Tuning a minibinder against a DUF2922 protein

We began with a minibinder of 75 residues that had no reliably predicted way of sitting on its target, a DUF2922 domain-containing protein from Enterococcaceae. All the structures and binding effects here were predicted by computer, and none was measured in a laboratory.

The starting design was: MSEEEKKEIAKKIANAIAILGQPDFVELFKNIKPVDDPEFREFVKEFIRLFAKLSGVDAEELLKEFEKLVKEEKQ

The target was: MAKKSTMTEVLHLVFSNSSNKETVLKIANPKADLTRDRIEEVMISIIESSIFYWIEDSTVAKEAYIRRVYVDELVSIS

The two are predicted to dock like this:
Amino acid sequence: MAKKSTMTEVLHLVFSNSSNKETVLKIANPKADLTRDRIEEVMISIIESSIFYWIEDSTVAKEAYIRRVYVDELVSIS
Amino acid sequence: MSEEEKKEIAKKIANAIAILGQPDFVELFKNIKPVDDPEFREFVKEFIRLFAKLSGVDAEELLKEFEKLVKEEKQ
Repeated sequence: MAKKSTMTEVLHLVFSNSSNKETVLKIANPKADLTRDRIEEVMISIIESSIFYWIEDSTVAKEAYIRRVYVDELVSIS
Repeated sequence: MSEEEKKEIAKKIANAIAILGQPDFVELFKNIKPVDDPEFREFVKEFIRLFAKLSGVDAEELLKEFEKLVKEEKQ
């Protein structure tokens, strides 16, 4: 049985307000062909929707980044 | 804002997030405003139903989690 290795990607959408409070929305398995413009458009649409409690008049899109985690399973006993 | 316009906004946001990937639904719904406004609650429920459909998950499970969070916010 081959050992199992995994990689996970989580897109972090970071928003901030005038008090420098940050809110992060995490999106797993981000699509491979995402562009900066599309991510930014989504972040702005989220702010305009006001669906989330942390959205205020001062809320802006701050940054977006992908966090990648690699896990090499060195031992698997079954 | 009319009910039809609210549904279109909910569809737009659900589709926009789904274009990016797969959010953690429990964490996402903890961010939703717990509201006494019936029209806004229906907007949020429609958002949850569309999101569940796009993500292939059971909307009833997510709606139960949302109502639980609304109940906790009132305490």

Each variant carried one or more swaps in the binder and was compared with the parent, meaning the best design up to that point.

With L20Q/Q22V/V44T in place, predicted binding was weaker than for the parent, our starting design. Two hydrophobic side chains, in helices 1 and 3, became polar, while a loop glutamine became valine. Neither design had a dependable placement on the target, so contacts could not explain the loss.

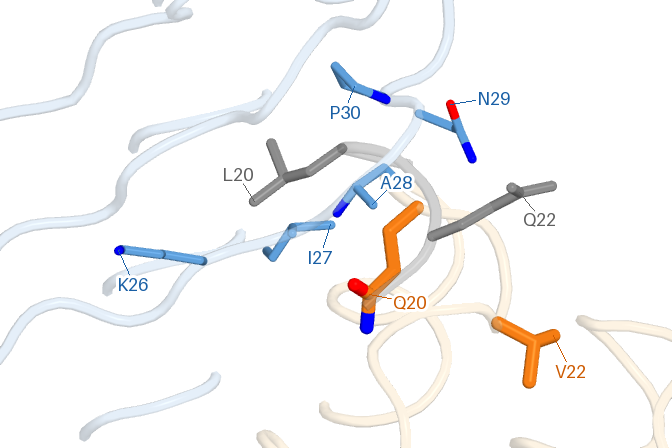
L20Q and Q22V near target K26 to P30, with the old binder laid onto the new pose, old side chains in gray, new ones in orange and target residues in blue. In every panel, a dashed line is a polar contact in that particular model; some don't hold up in repeat predictions, and the text doesn't count them.

The computed effect of G21L/Q22W/F43M on binding, judged against the parent, was a reduction. The loop gave up a flexible glycine and took on two bulky side chains, and helix 3 lost an aromatic ring. The placement stayed uncertain, and no single swap could be blamed.

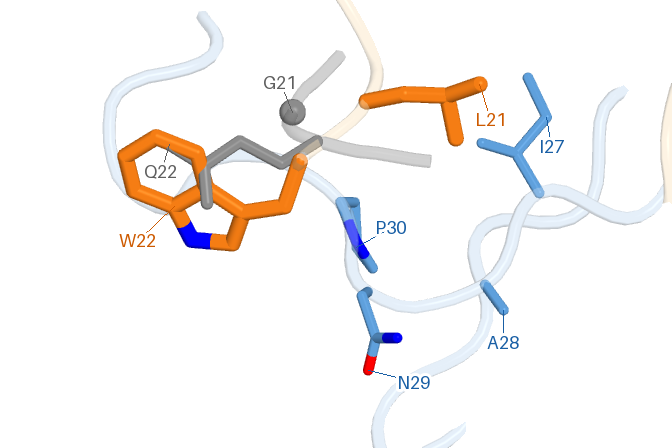
Q22W and G21L near target I27 to P30, with the old binder laid onto the new pose.

When L20W was present, the binder's hold was predicted to loosen. Tryptophan kept this helix 1 position hydrophobic but made it much larger. Bulk may have been the trouble, though there were no trustworthy contacts to check.

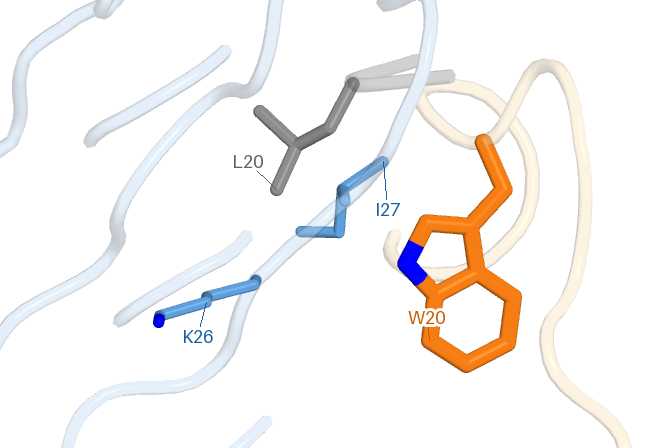
L20W near target K26 and I27, with the old binder laid onto the new pose.

With L20I in place, modelled binding was weaker than for the parent. Isoleucine matches leucine in size but branches closer to the backbone, which helices tend to like less. The pose was still unresolved, yet these two single swaps suggested that leucine's shape mattered as well as its greasiness.

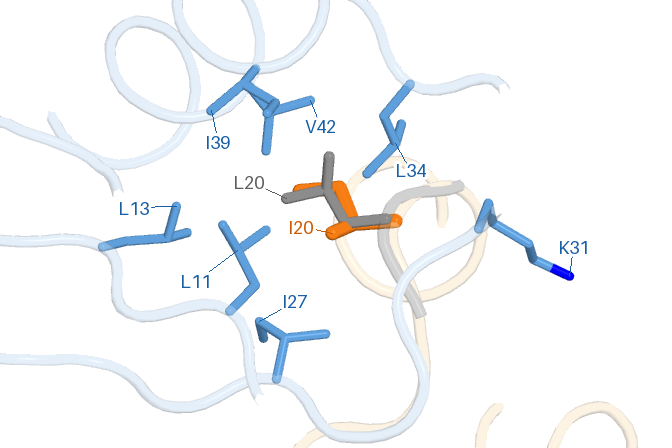
L20I among target L11, I27, L34 and V42.

The predicted effect of I13N was neutral. Trading a hydrophobic side chain in helix 1 for a polar amide left the binder without a clear placement, and the starting design remained the parent.

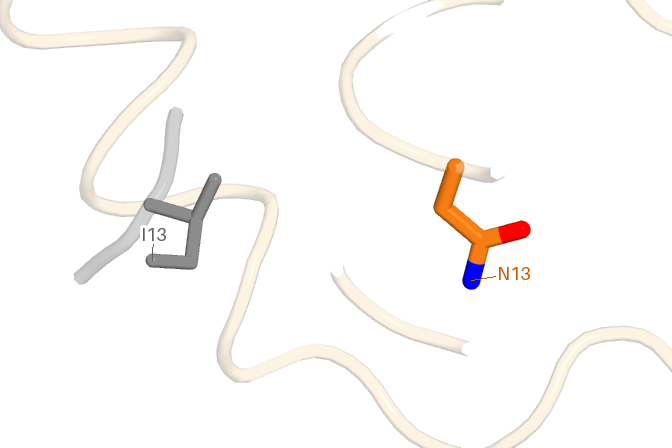
I13N, with the old binder laid onto the new pose and no target residue close enough to draw.

Once N31A was present, the predicted hold tightened. We now had a credible pose, in which binder A31, in helix 2, rested against target F52 and Y53 and made a backbone-to-backbone hydrogen bond with Y53. Alanine is small and favors helices, so it plausibly let the two backbones approach beside those aromatic rings. This variant became the parent.

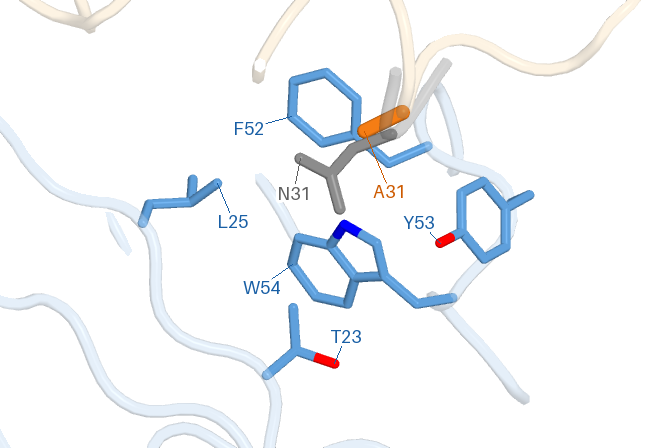
N31A near target L25, F52, Y53 and W54.

With L28K in place, computed binding was weaker than for the new parent. Binder L28, also in helix 2, had nestled against target L25 and F52, and with lysine there the placement became uncertain again. A charge was probably costly between two such oily neighbors.

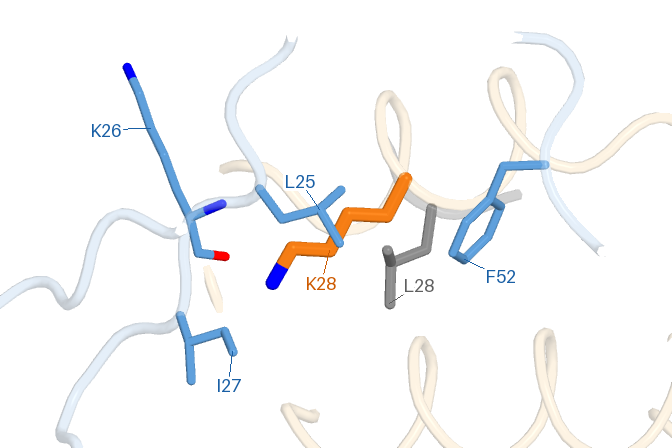
L28K near target L25, I27 and F52, with the variant laid onto the earlier design's pose.

The modelled effect of I19E/L20H/K33E was a reduction in binding. In the parent, I19 only grazed the target, but L20 lay against target I27, L34 and V42, with a backbone hydrogen bond to K31. The binder's loop residue K33 lay along target I51, F52 and Y53 and hydrogen-bonded to the backbone of S50 and I51. The variant had no reliable pose. Polar histidine in a hydrophobic patch was one suspect, and the charge reversal at 33 another.

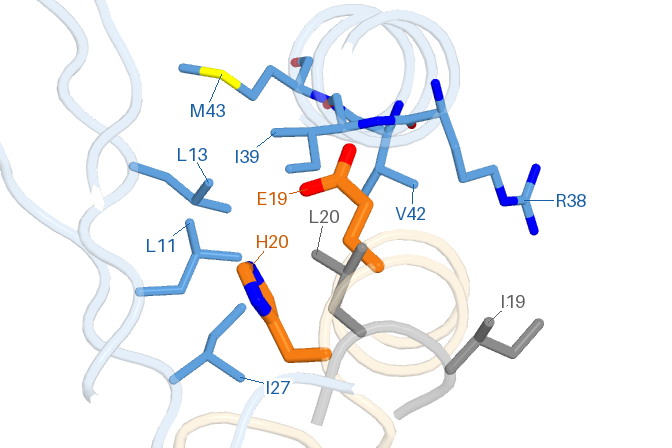
L20H and I19E near target I27, R38 and V42, with the variant laid onto the earlier design's pose.

With I19Y present, the binder's grip was predicted to stay about the same. Isoleucine had brushed target K31, L34 and R38, whereas the larger tyrosine leaned fully on L34 and R38. The extra contact brought no clear benefit, and the swap was not kept.

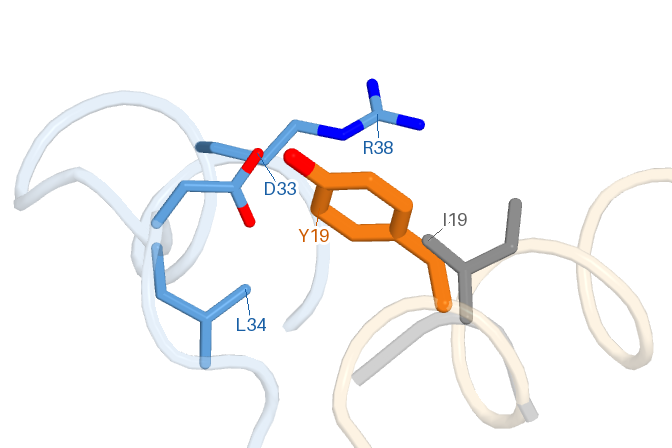
I19Y beside target D33, L34 and R38.

With A16W/K30Y/A31L in place, predicted binding was weaker than for the parent. Binder A16 had sat against target V42, and binder A31 against target F52 and Y53, while K30 hardly reached that tyrosine. After the swaps, the pose could no longer be trusted. Enlarging two closely fitted alanines may have held the proteins apart, although the three changes were not separated.

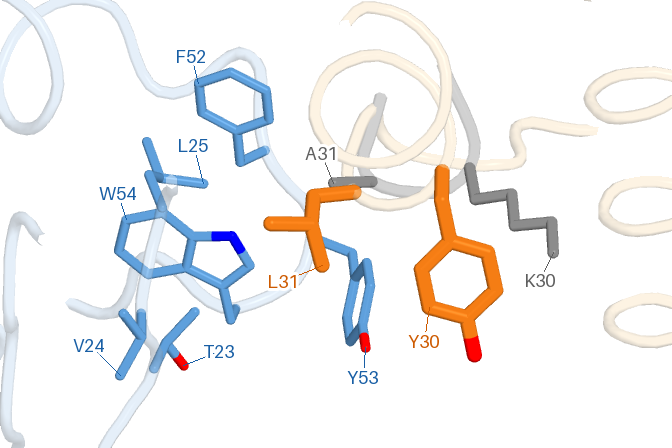
A31L and K30Y near target L25, F52, Y53 and W54.

The computed effect of K6R/I19A, judged against the parent, was an improvement. The contacts did not explain it. Position 6, in helix 1, had no lasting contact before or after, and A19 skimmed target K31, L34 and R38 just as isoleucine had. Both swaps went forward, with the credit undivided.

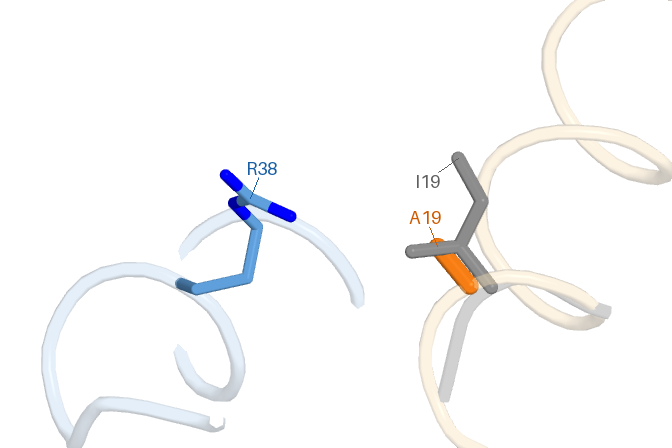
I19A beside target R38.

When A18V was present, the predicted hold was essentially unchanged. Alanine and valine at this helix 1 position both made only glancing contact with target K31, so the added carbons apparently found little to cover. The parent kept its alanine.

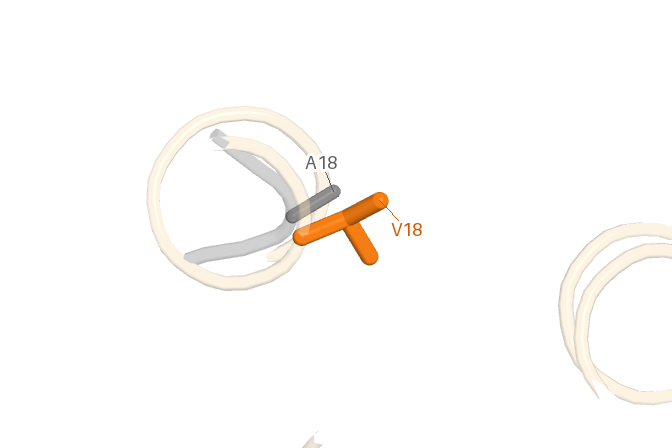
A18V, with no target residue close enough to draw.

With A19E in place, modelled binding was about the same as for the parent. Where alanine had scarcely touched, glutamate formed a salt bridge with target R38. Why no gain? Charges at the edge of an interface are already well served by water, which may have cancelled the benefit of pairing them. Alanine stayed.

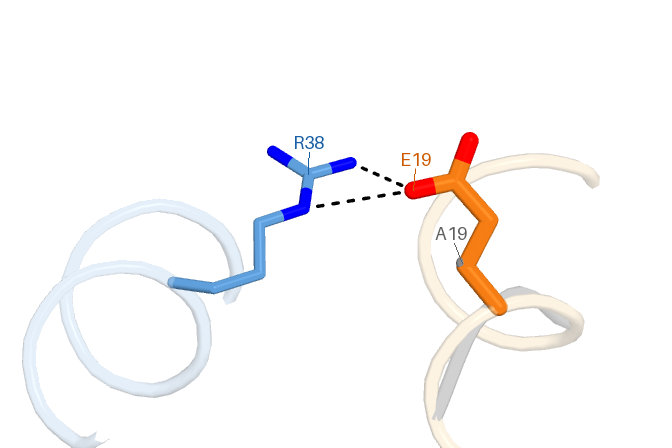
A19E beside target R38.

The predicted effect of I9M/I13L/F40K was an improvement. In helix 1, position 9 gave up its contact with target S49, while leucine at 13 kept the packing against target S45, I46 and S49 and also reached I51. In helix 3, binder K40 hydrogen-bonded to the backbone of target S50, where phenylalanine had made no consistent contact. Either new interaction could have helped, and all three swaps entered the parent.

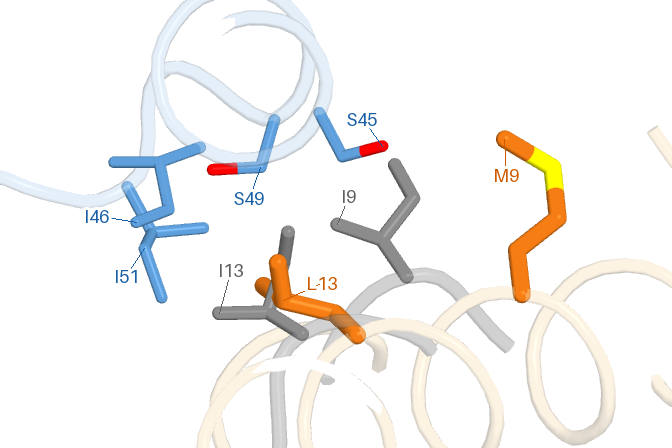
I13L and I9M near target S45, I46, S49 and I51.

Once V44A was present, the computed hold tightened. This helix 3 position touched target I51 both before and after, but the binder's loop contacts shifted: I32 gained contact with that same isoleucine, while K33 lost its packing there and its hydrogen bond to the backbone of target S50. The smaller side chain may have let I51 settle more snugly into the binder. We carried V44A forward.

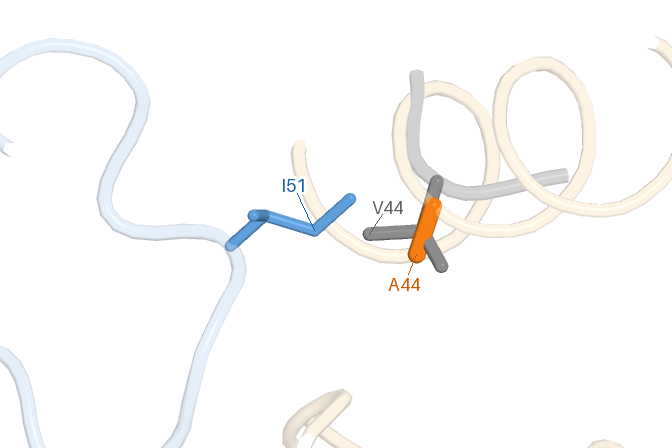
V44A beside target I51.

With P23W/K30Y/F47L in place, predicted binding was weaker than for the parent. The loop proline had touched target I27, and tryptophan spread across target L13, L25 and I27. Position 30 still only brushed target Y53, and position 47 still met target I51. Elsewhere, however, binder L13, A16 and L20 lost their packing on target I51, V42 and L11, respectively. A local gain seemed to come at the expense of how helix 1 sat.

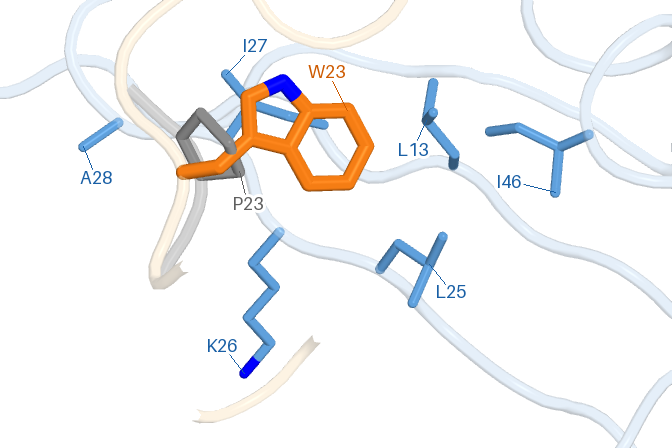
P23W near target L13, L25 and I27.

The modelled effect of A31R was a reduction in binding. Arginine kept the backbone hydrogen bond to target Y53, added a bond to the backbone of V24 and touched W54, but gave up alanine's packing on F52 and Y53. Binder L13 and I32 also came off target I51, although binder K33 gained contact with it and F47 with target F52. Together with the asparagine and leucine variants, this suggested that position 31 needed to be small.

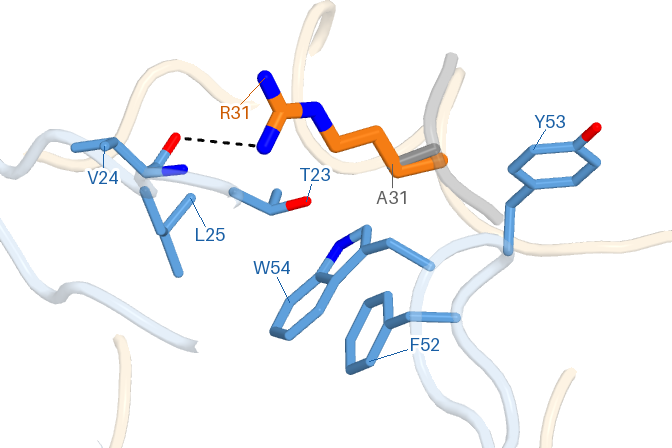
A31R near target V24, F52, Y53 and W54.

When I32F was present, the hold was predicted to loosen a great deal. Phenylalanine in this loop touched target I51 and F52, just as isoleucine had, but binder A44 lost its contact with I51. The rigid ring may have crowded a tight cluster, though the contacts only partly accounted for so large a drop.

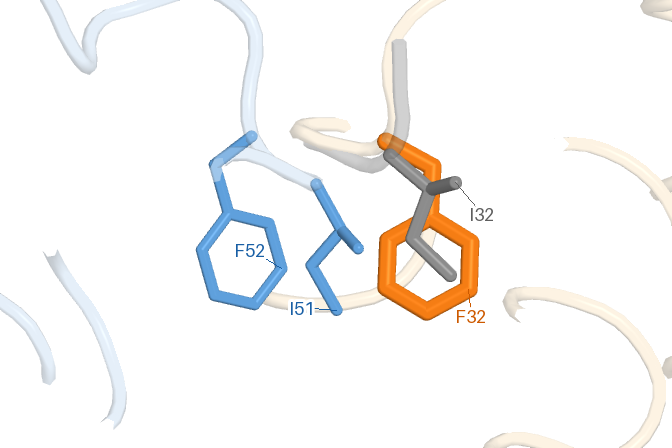
I32F beside target I51 and F52.

With A16G in place, computed binding was about the same as for the parent. Removing the methyl group reduced the packing on target V42 to a light touch, which suggested that this contact contributed little. The swap was not kept.

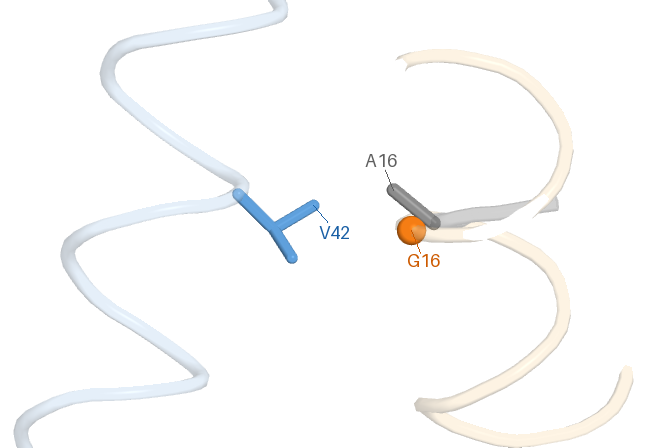
A16G beside target V42.

The best design overall was therefore the one reached with V44A. It carried K6R/I9M/I13L/I19A/N31A/F40K/V44A, had a confidently modelled interface, and was predicted to bind far better than the start.

Its sequence was: MSEEERKEMAKKLANAIAALGQPDFVELFKAIKPVDDPEKREFAKEFIRLFAKLSGVDAEELLKEFEKLVKEEKQ

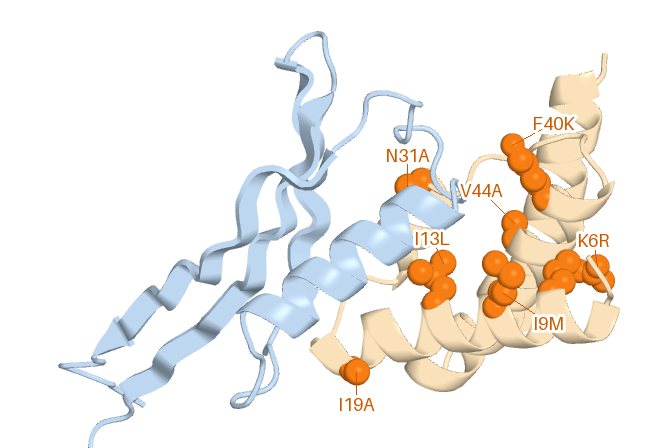
The whole final complex, with the target in pale blue, the binder in pale orange and side chains that differ from the start as orange spheres.

So what did this target want from a binder? The predictions favored a close hydrophobic fit around the target loop bearing I51, F52 and Y53. On the binder, that meant alanine at 31 and 44, isoleucine at 32, and leucine at 28 against target L25 and F52, with binder L13, F43 and F47 also gathered around I51. A second patch, target L11, I27, L34 and V42, took the binder's leucine at 20, while binder A16, I17 and P23 covered nearby hydrophobic surface. Backbone hydrogen bonds ran from binder positions 20, 22, 31 and 33 to target K31, A28, Y53 and I51, respectively.

The predictions argued against extra bulk at binder positions 31 and 32, a lysine at 28, and the replacements tried for L20. At peripheral positions 18 and 19, a larger side chain or even a salt bridge bought no clear gain. On the whole, they favored side chains that fitted together over side chains that simply reached more of the target.